# Design review of an antibody Fv against a DUF2922 protein

The target is a DUF2922 domain-containing protein from Bacillales: MAKTLELNFMTETGKVSRLAIDNPKEPIDQAVVKQSMEQIIASNAFHSPNGNYTAVESARVIERNVTDYEIV

The starting Fv, numbered sequentially along each chain: VH: DVQLVESGGGLVQPGGSRKLSCAASGFTFSDYGMHWVRQAPEKGLEWVAYISYDGSEKYYADTVKGRFTISRDNPKNTLFLQMTSLRSEDTAMYYCARDRTPGLLFQGQFAVWGAGTTVTVSS VL: DIQLTQSPASLAVSLGQRVTISCRASESGLLGFMNLIQWYQQKPGQPPKLLIYANSNLESGVPARFSGSGSGTDFSLNIHPVEEDDIAMYFCQQNSDLSATFGGGTKLEIK

Predicted complex (target, then binder):
Amino acid sequence: MAKTLELNFMTETGKVSRLAIDNPKEPIDQAVVKQSMEQIIASNAFHSPNGNYTAVESARVIERNVTDYEIV
Amino acid sequence: DVQLVESGGGLVQPGGSRKLSCAASGFTFSDYGMHWVRQAPEKGLEWVAYISYDGSEKYYADTVKGRFTISRDNPKNTLFLQMTSLRSEDTAMYYCARDRTPGLLFQGQFAVWGAGTTVTVSS
Amino acid sequence: DIQLTQSPASLAVSLGQRVTISCRASESGLLGFMNLIQWYQQKPGQPPKLLIYANSNLESGVPARFSGSGSGTDFSLNIHPVEEDDIAMYFCQQNSDLSATFGGGTKLEIK
């Protein structure tokens, strides 16, 4: 099943901005996610309409599961 | 002037112990994550350990895990590396290094380095 | 851990030429998403000095003749024009999975 890791950052305007990572490397460890978000902030490589990322806000994993039913 | 000064190196027998110190000055030490990085003759650079600005998080390279302990005394602006069960492959110049940006955890952008202190593990 | 392979191991160039040092990562480090690479210069008897952080950002006080580029698993340090003061070892470095690793180094000589 495909997973998406959503990373939410505070920005310079105070609004939240999201970076989505499809098929993130597993296992998804909270400490590794936090480290990666801090590195993204420190990189100054990511820009949003609301300015640069300034802080970690939250993260979540979304996994889509599909169950097909045969209707005869 | 931002400065890091290591001390505590020297000759030690295999299986022995040694504690390195790193004295920091010229910046607010308690705002920054700190690292130890070593360089063996002819082996290049190897990251050894990390400690967060408040000391709440510590991480180690697999090569030293269980044998080395990083610590800090923020009121005294001092970083430490306690080394035990030393092996010949631990022989290196040991540097303390500071992360580039204050207030963030484990950046690994080594913006400030000390001059290093040499540990030699030899029988 | 992510392994960094630098090439070449050493090179010699004439003053004023362009040098390109390569760093290849064994995989993408940040959650499998990307790599963020630092570059360091080390002169004999001195500690490393940060040149480039996060692939392409020039550290304060570093001459503009140094530049970093790359994405995915392939990264480069470029020096142009090469000057006498650039004789040194050069290391790439990354951090991921609560650790950091360095490349094996590249020795730059003039001639």

Every structure and binding effect described here is computed, and none has been measured.

1. The sequence containing tryptophan in place of light-chain Phe33 and valine in place of light-chain Asn95 is predicted to bind more tightly than the starting Fv. In CDR-L1, Trp33 keeps the old contacts with target Leu19, Ile21 and Phe46, and its larger ring also reaches Ile40. In CDR-L3, Val95 trades a side-chain hydrogen bond to target Gln39 for packing against Gln35 and Gln39, while keeping the backbone bond. Added nonpolar contact plausibly helps, though neither mutation can be credited alone. This mutant becomes the template, the design on which further mutations are made.

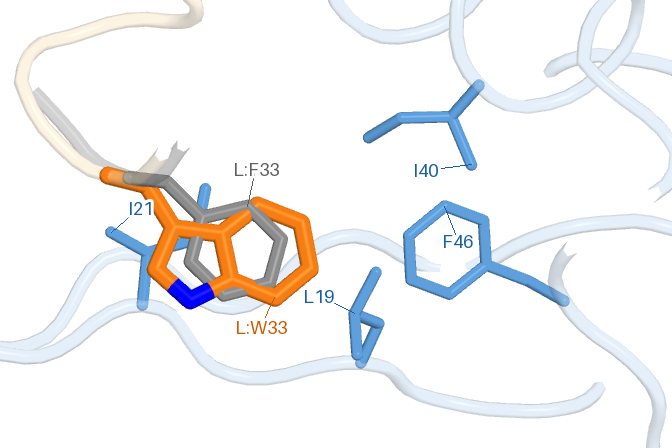
Tryptophan in place of light-chain Phe33 near target Leu19, Ile21, Ile40 and Phe46, with the old side chain gray, the new one orange and the target's residues blue. Here and below, any dashes link polar atoms that lie close in one sampled model; the text counts only contacts that most of the models share.

2. The predicted affinity conferred by tyrosine in place of heavy-chain Gln109 exceeds that of the template. The glutamine in CDR-H3 rests only on target Ala42. Tyrosine covers Gln39, Ala42 and Ser43 and hydrogen-bonds to the backbone of Gln39, so a flat ring with a polar tip seems to suit this stretch of helix. In the light chain, Leu30 replaces Trp33 against target Ile40, and Tyr53 replaces Leu36 against target Ser43. Tyr109 joins the template.

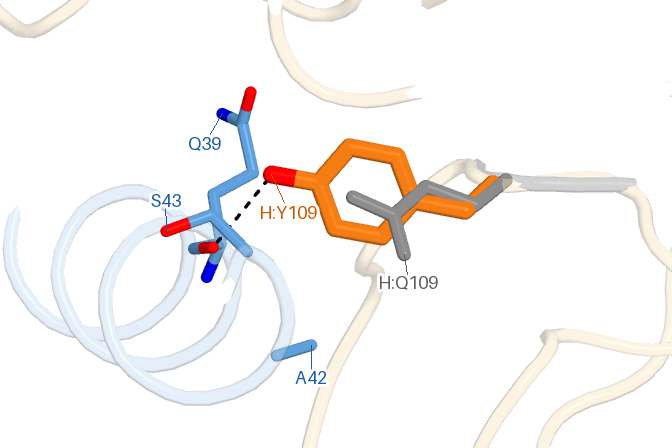
Tyrosine in place of heavy-chain Gln109, with target Gln39, Ala42 and Ser43.

3. In the mutant with tyrosine in place of heavy-chain Thr101 and isoleucine in place of heavy-chain Leu104, the modelled hold on the target is weaker. Both original CDR-H3 residues only graze the target. Tyr101 now packs on target Ala42 and hydrogen-bonds to Asn44, while Ile104 meets Glu38 and Ala42. Light-chain Tyr53 leaves target Ser43, but the contacts mostly look like gains and do not explain the decline. The template stands.

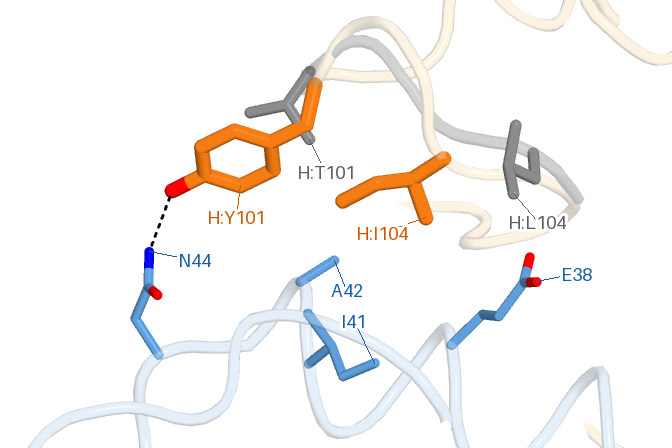
Isoleucine in place of heavy-chain Leu104 and tyrosine in place of heavy-chain Thr101, with the old binder laid onto the new pose beside target Glu38, Ile41, Ala42 and Asn44.

4. The mutant with histidine in place of heavy-chain Leu105 and glycine in place of light-chain Asp97 is expected to show weaker binding than the template. His105 retains the leucine's packing on target Lys34 and Glu38 and adds side-chain and backbone hydrogen bonds to Glu38. Gly97 gives up a salt bridge to target Lys25 and a backbone bond to Gln35. The lost bonds could be the cost, or the histidine could fit poorly despite its contacts. Neither mutation is kept.

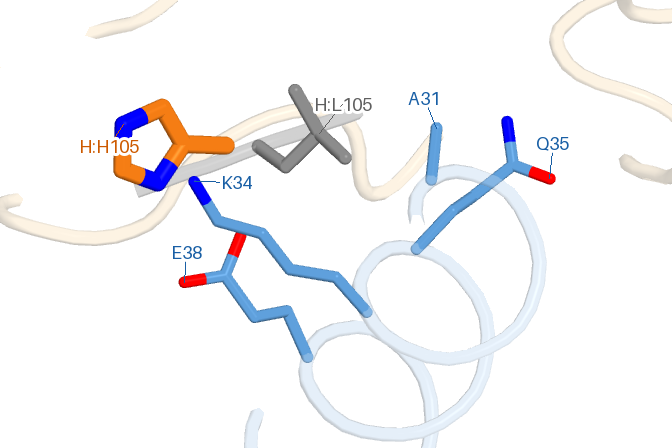
Histidine in place of heavy-chain Leu105, with target Ala31, Lys34, Gln35 and Glu38.

5. For glutamine in place of light-chain Leu36 and glycine in place of light-chain Asn57, the short version is much worse predicted binding. Leu36 lies against target Gln39 and Phe46, whereas the polar glutamine keeps only Gln39. Gly57, in CDR-L2, has no side chain to replace the asparagine's hydrogen bond to the backbone of target Ser43. Light-chain Leu30 also shifts from target Ser36, Gln39 and Ile40 to Val32 and Val33, suggesting that CDR-L1 sits differently. Both mutations are dropped.

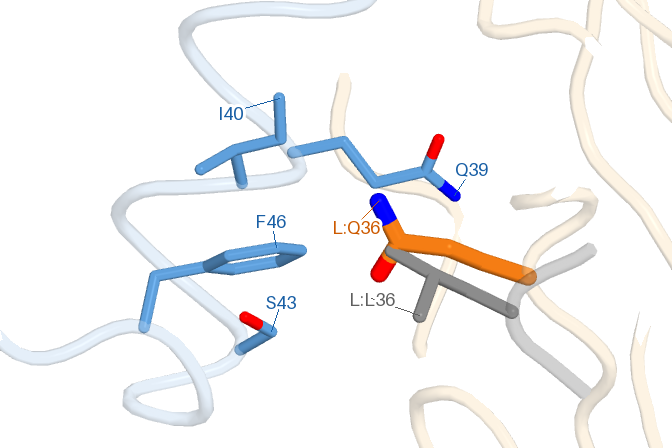
Glutamine in place of light-chain Leu36, with target Gln39, Ile40, Ser43 and Phe46.

6. With phenylalanine in place of light-chain Leu31 and threonine in place of light-chain Leu36, the binder appears in the model to bind far less tightly. Leu31 packs on target Leu5, Val32 and Val33 and makes a backbone-to-backbone hydrogen bond with Lys25. Phe31 instead sits against Leu7, Ile21, Ser36 and Ile40, while light-chain Leu30 leaves its usual site and takes over the Lys25 bond. The short Thr36 loses target Phe46 and only brushes Gln39. Both mutants lacking Leu36 displace Leu30, so Leu36 may help position the loop, although neither isolates it. The template is unchanged.

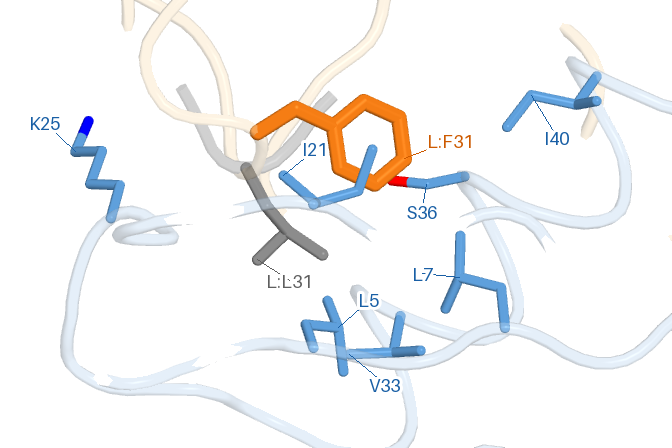
Phenylalanine in place of light-chain Leu31, with target Leu5, Leu7, Ile21, Lys25, Val33, Ser36 and Ile40.

7. The sequence containing alanine in place of light-chain Glu59 is predicted to bind about as tightly as the template. Neither side chain at this CDR-L2 position makes lasting contact with the target, which probably explains why removing the charge matters little. Glu59 stays.

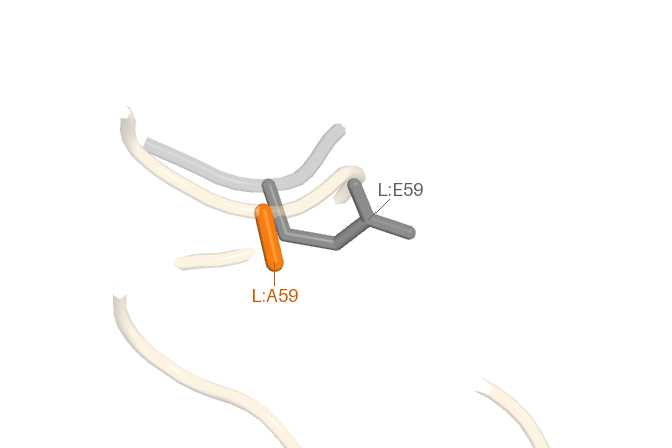
Alanine in place of light-chain Glu59, with no target residue close enough to be drawn.

8. The computed affinity conferred by valine in place of heavy-chain Leu104 and asparagine in place of light-chain Val95 falls far below that of the template. Val104 loses the leucine's slight contact with target Glu38. Asn95, the starting residue, keeps the backbone bond to target Gln39 but lacks the valine's packing on Gln35 and Gln39. Heavy-chain Tyr109 and light-chain Leu30 also stop packing on that Gln39, so looser enclosure of the glutamine may contribute. The mutant is set aside.

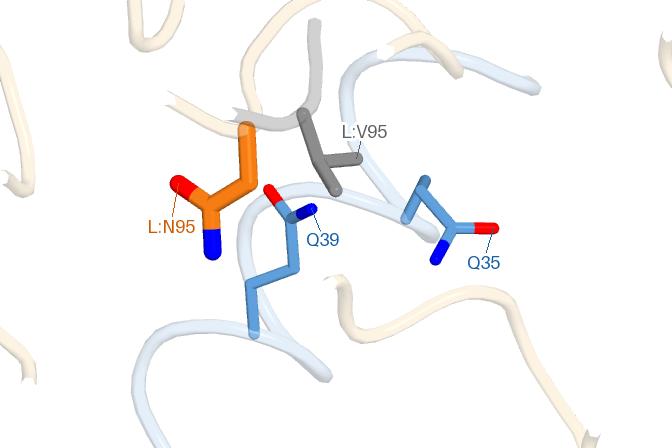
Asparagine in place of light-chain Val95, with target Gln35 and Gln39.

9. In the mutant with methionine in place of heavy-chain Gln107 and asparagine in place of light-chain Val95, the predicted hold on the target is much weaker. Gln107 packs on target Ala42, whereas Met107 lies against Glu38 and Gln39 and makes a backbone bond to Gln39. Asn95 forms backbone bonds to target Gln35 and Gln39 but again supplies no packing, and heavy-chain Tyr109 loses both its bond and its packing at Gln39. The two Asn95 mutants suggest that valine suits this site better, though each carries a second mutation. The template keeps Gln107 and Val95.

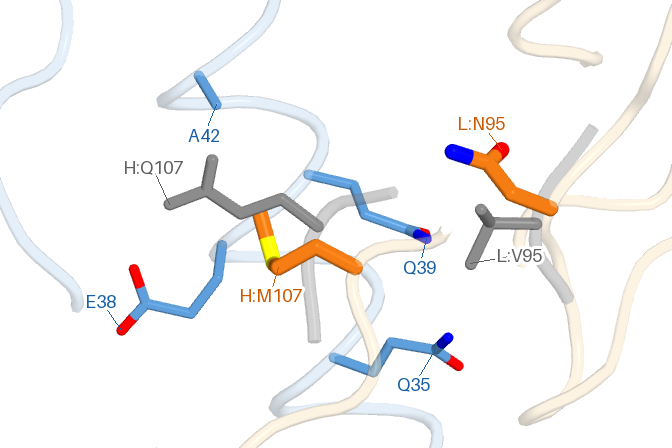
Methionine in place of heavy-chain Gln107 and asparagine in place of light-chain Val95, with target Gln35, Glu38, Gln39 and Ala42.

10. The mutant with threonine in place of light-chain Ser96 and arginine in place of light-chain Leu98 is expected to bind far more weakly than the template. Ser96 only skims target Gln35, and Thr96 gains a backbone bond to Gln39. Leu98, however, packs on target Ala31, Val32 and Gln35 and bonds to Gln35 through its backbone, while Arg98 hardly reaches any of them. A long, charged side chain is probably a poor match for this largely nonpolar patch. Neither mutation is retained.

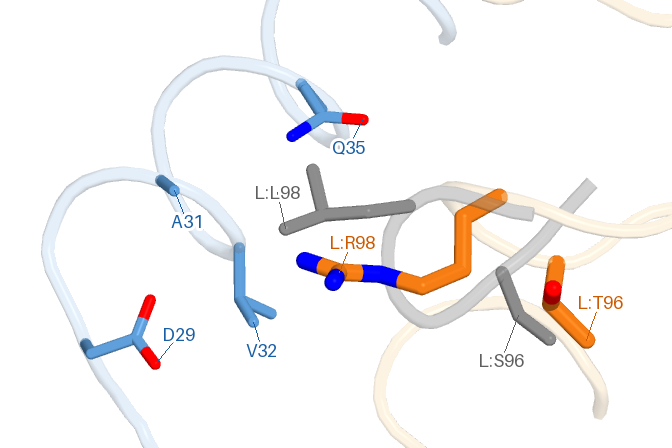
Arginine in place of light-chain Leu98 and threonine in place of light-chain Ser96, with target Asp29, Ala31, Val32 and Gln35.

11. For arginine in place of heavy-chain Tyr59 and proline in place of light-chain Leu98, the prediction in brief is much worse binding. In CDR-H2, Arg59 exchanges a glancing contact with target Ala31 for a hydrogen bond to Gln35. Pro98 loses all the leucine's steady contacts. Proline restricts the backbone and has no amide hydrogen to donate, and the new arginine bond apparently cannot compensate. The template stands.

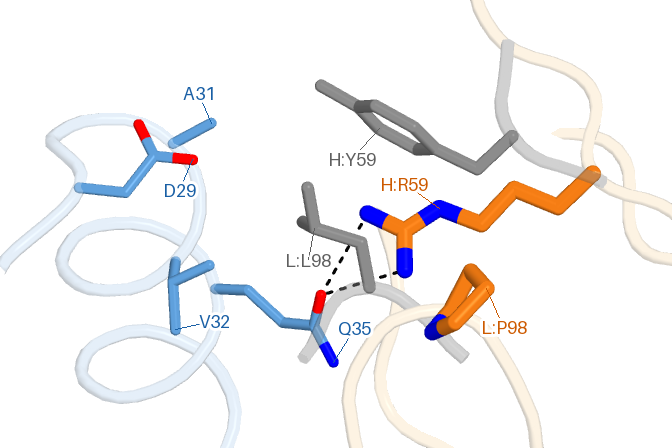
Proline in place of light-chain Leu98 and arginine in place of heavy-chain Tyr59, with target Asp29, Ala31, Val32 and Gln35.

12. With phenylalanine in place of light-chain Gly32 and serine in place of light-chain Ala54, the binder appears in the model to bind much less tightly. Ser54 packs on target Ser43 just as the alanine does. Gly32 lies at the edge of target Lys25, and the Phe32 ring finds no stable partner. Light-chain Leu30 loses target Ser36, Gln39 and Ile40, so CDR-L1 may depend on glycine's flexibility to hold its shape. Both mutations are left behind.

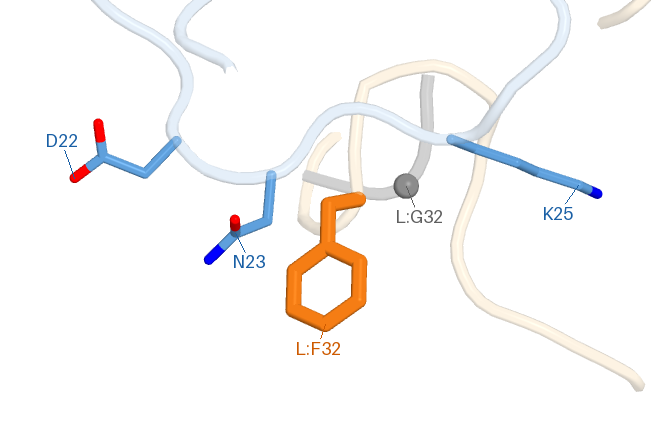
Phenylalanine in place of light-chain Gly32, with target Asp22, Asn23 and Lys25.

13. The sequence containing arginine in place of light-chain Ser96 and valine in place of light-chain Leu98 is predicted to bind far more loosely. Unlike the small serine, Arg96 brings a positive charge close to target Lys25, where repulsion is likely. Val98 still packs on target Gln35 but loses Ala31, Val32 and the backbone bond. Arginine, proline and valine all fail to reproduce the contacts of Leu98, which suggests that its reach and nonpolar shape matter, although none is tested alone. The template is kept.

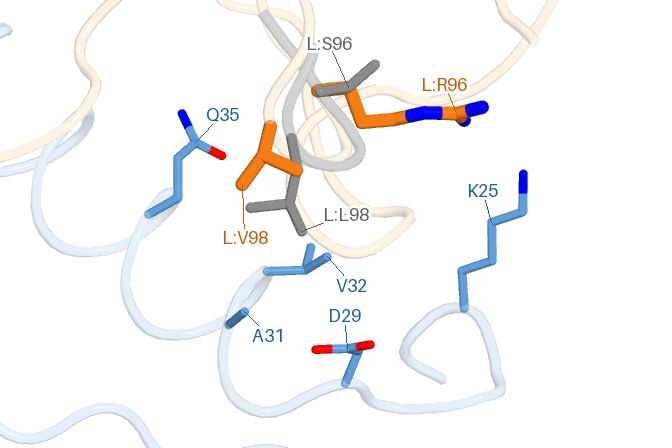
Valine in place of light-chain Leu98 and arginine in place of light-chain Ser96, with target Lys25, Asp29, Ala31, Val32 and Gln35.

14. The predicted affinity conferred by glycine in place of light-chain Asp97, here on its own, roughly equals that of the template. The salt bridge to target Lys25 and the backbone bond to Gln35 disappear again, while heavy-chain Phe106 gains a backbone bond to Gln35. The salt bridge therefore seems dispensable, and the decline in mutant 4 more likely comes from heavy-chain His105 or from the combination. Asp97 stays.

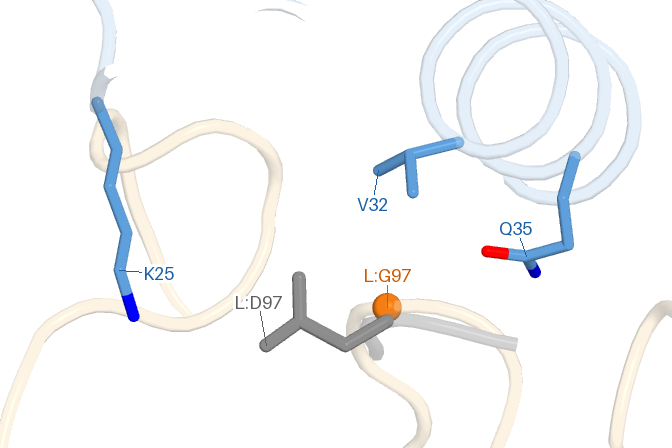
Glycine in place of light-chain Asp97, with target Lys25, Val32 and Gln35.

15. In the mutant with tyrosine in place of heavy-chain Phe106, the computed hold on the target is essentially unchanged. Both rings in CDR-H3 pack on target Gln35, and the added hydroxyl makes no hydrogen bond to the target, so it seems to offer nothing extra. Phe106 stays.

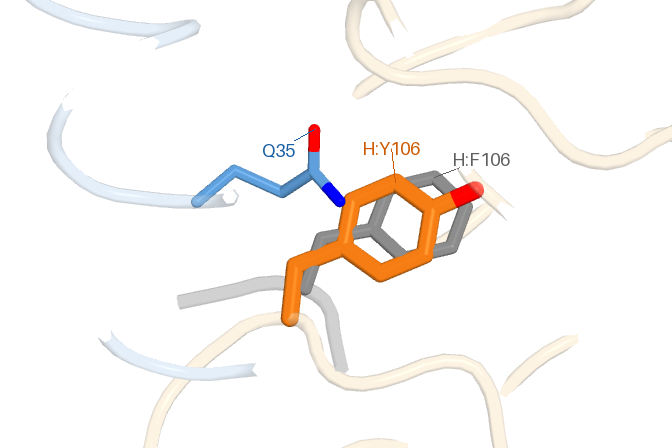
Tyrosine in place of heavy-chain Phe106, with target Gln35.

16. The mutant with serine in place of heavy-chain Leu105 and phenylalanine in place of light-chain Leu31 is expected to show stronger binding than the template. Ser105 replaces packing on target Lys34 and Glu38 with hydrogen bonds to both, plus a backbone bond to Glu38. His105 also bonds to Glu38 in mutant 4, so polarity alone seems insufficient, and small size or the Lys34 bond may matter. Phe31 keeps the leucine's contacts with target Leu5, Val32, Val33 and Lys25 and adds Pro24 and Ile28. The same ring sits elsewhere in mutant 6, suggesting that its fit depends on neighbours such as light-chain Leu36. The two contributions cannot be separated, and both mutations are carried forward.

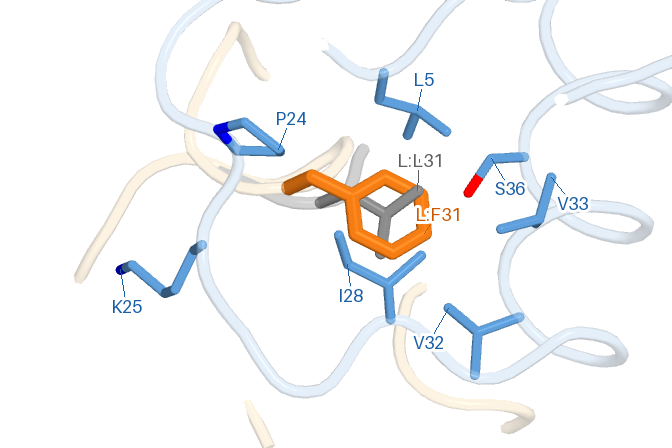
Phenylalanine in place of light-chain Leu31, with target Leu5, Pro24, Lys25, Ile28, Val32, Val33 and Ser36.

Mutant 16 is the best design overall, with a confidently modelled interface and much stronger predicted binding than the starting Fv. It carries heavy-chain Ser105 and Tyr109 and light-chain Phe31, Trp33 and Val95.

Its sequence: VH: DVQLVESGGGLVQPGGSRKLSCAASGFTFSDYGMHWVRQAPEKGLEWVAYISYDGSEKYYADTVKGRFTISRDNPKNTLFLQMTSLRSEDTAMYYCARDRTPGLSFQGYFAVWGAGTTVTVSS VL: DIQLTQSPASLAVSLGQRVTISCRASESGLFGWMNLIQWYQQKPGQPPKLLIYANSNLESGVPARFSGSGSGTDFSLNIHPVEEDDIAMYFCQQVSDLSATFGGGTKLEIK

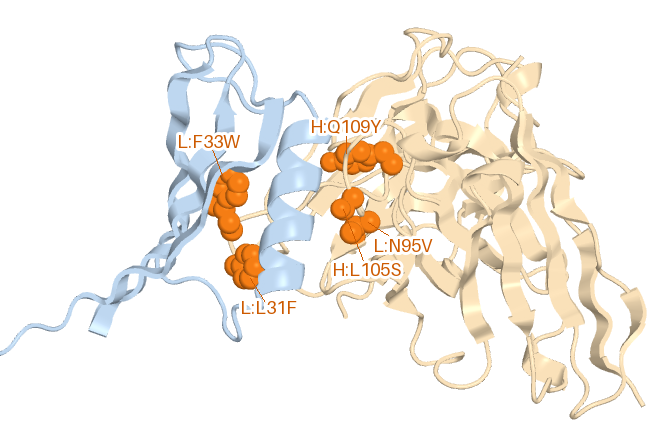
The whole final complex, with the target pale blue, the binder pale orange and the side chains that differ from the start as orange spheres.

The predictions favor a binder that covers the target helix from Ala31 to Ser43 and the hydrophobic surface beside it. On that surface, they favor large nonpolar side chains in light-chain CDR-L1: Phe31 against target Leu5, Pro24, Ile28, Val32 and Val33, and Trp33 against target Leu19, Ile21 and Phe46. Light-chain Leu30, Gly32 and Leu36 appear worth preserving to keep this loop seated, as does Asn57 for its bond to target Ser43.

Along the helix, the models favor nonpolar packing around target Gln35 and Gln39, supplied by light-chain Val95 and Leu98 and a ring at heavy-chain position 106. Heavy-chain Tyr109, covering target Gln39, Ala42 and Ser43, is the only gain traced to a single mutation. Target Lys34 and Glu38 seem suited to a small hydrogen-bonding residue such as heavy-chain Ser105, with heavy-chain Glu57 also forming a salt bridge to Lys34. Light-chain Glu59 and Asp97 tolerate the substitutions tried.

With the caution that the evidence comes from double mutants, the predictions argue against polar residues at light-chain positions 36 and 95, bulk at light-chain position 32, replacement of light-chain Leu98 or heavy-chain Leu104, and positive charge near target Lys25. They give little reward for new hydrogen bonds when established packing is lost.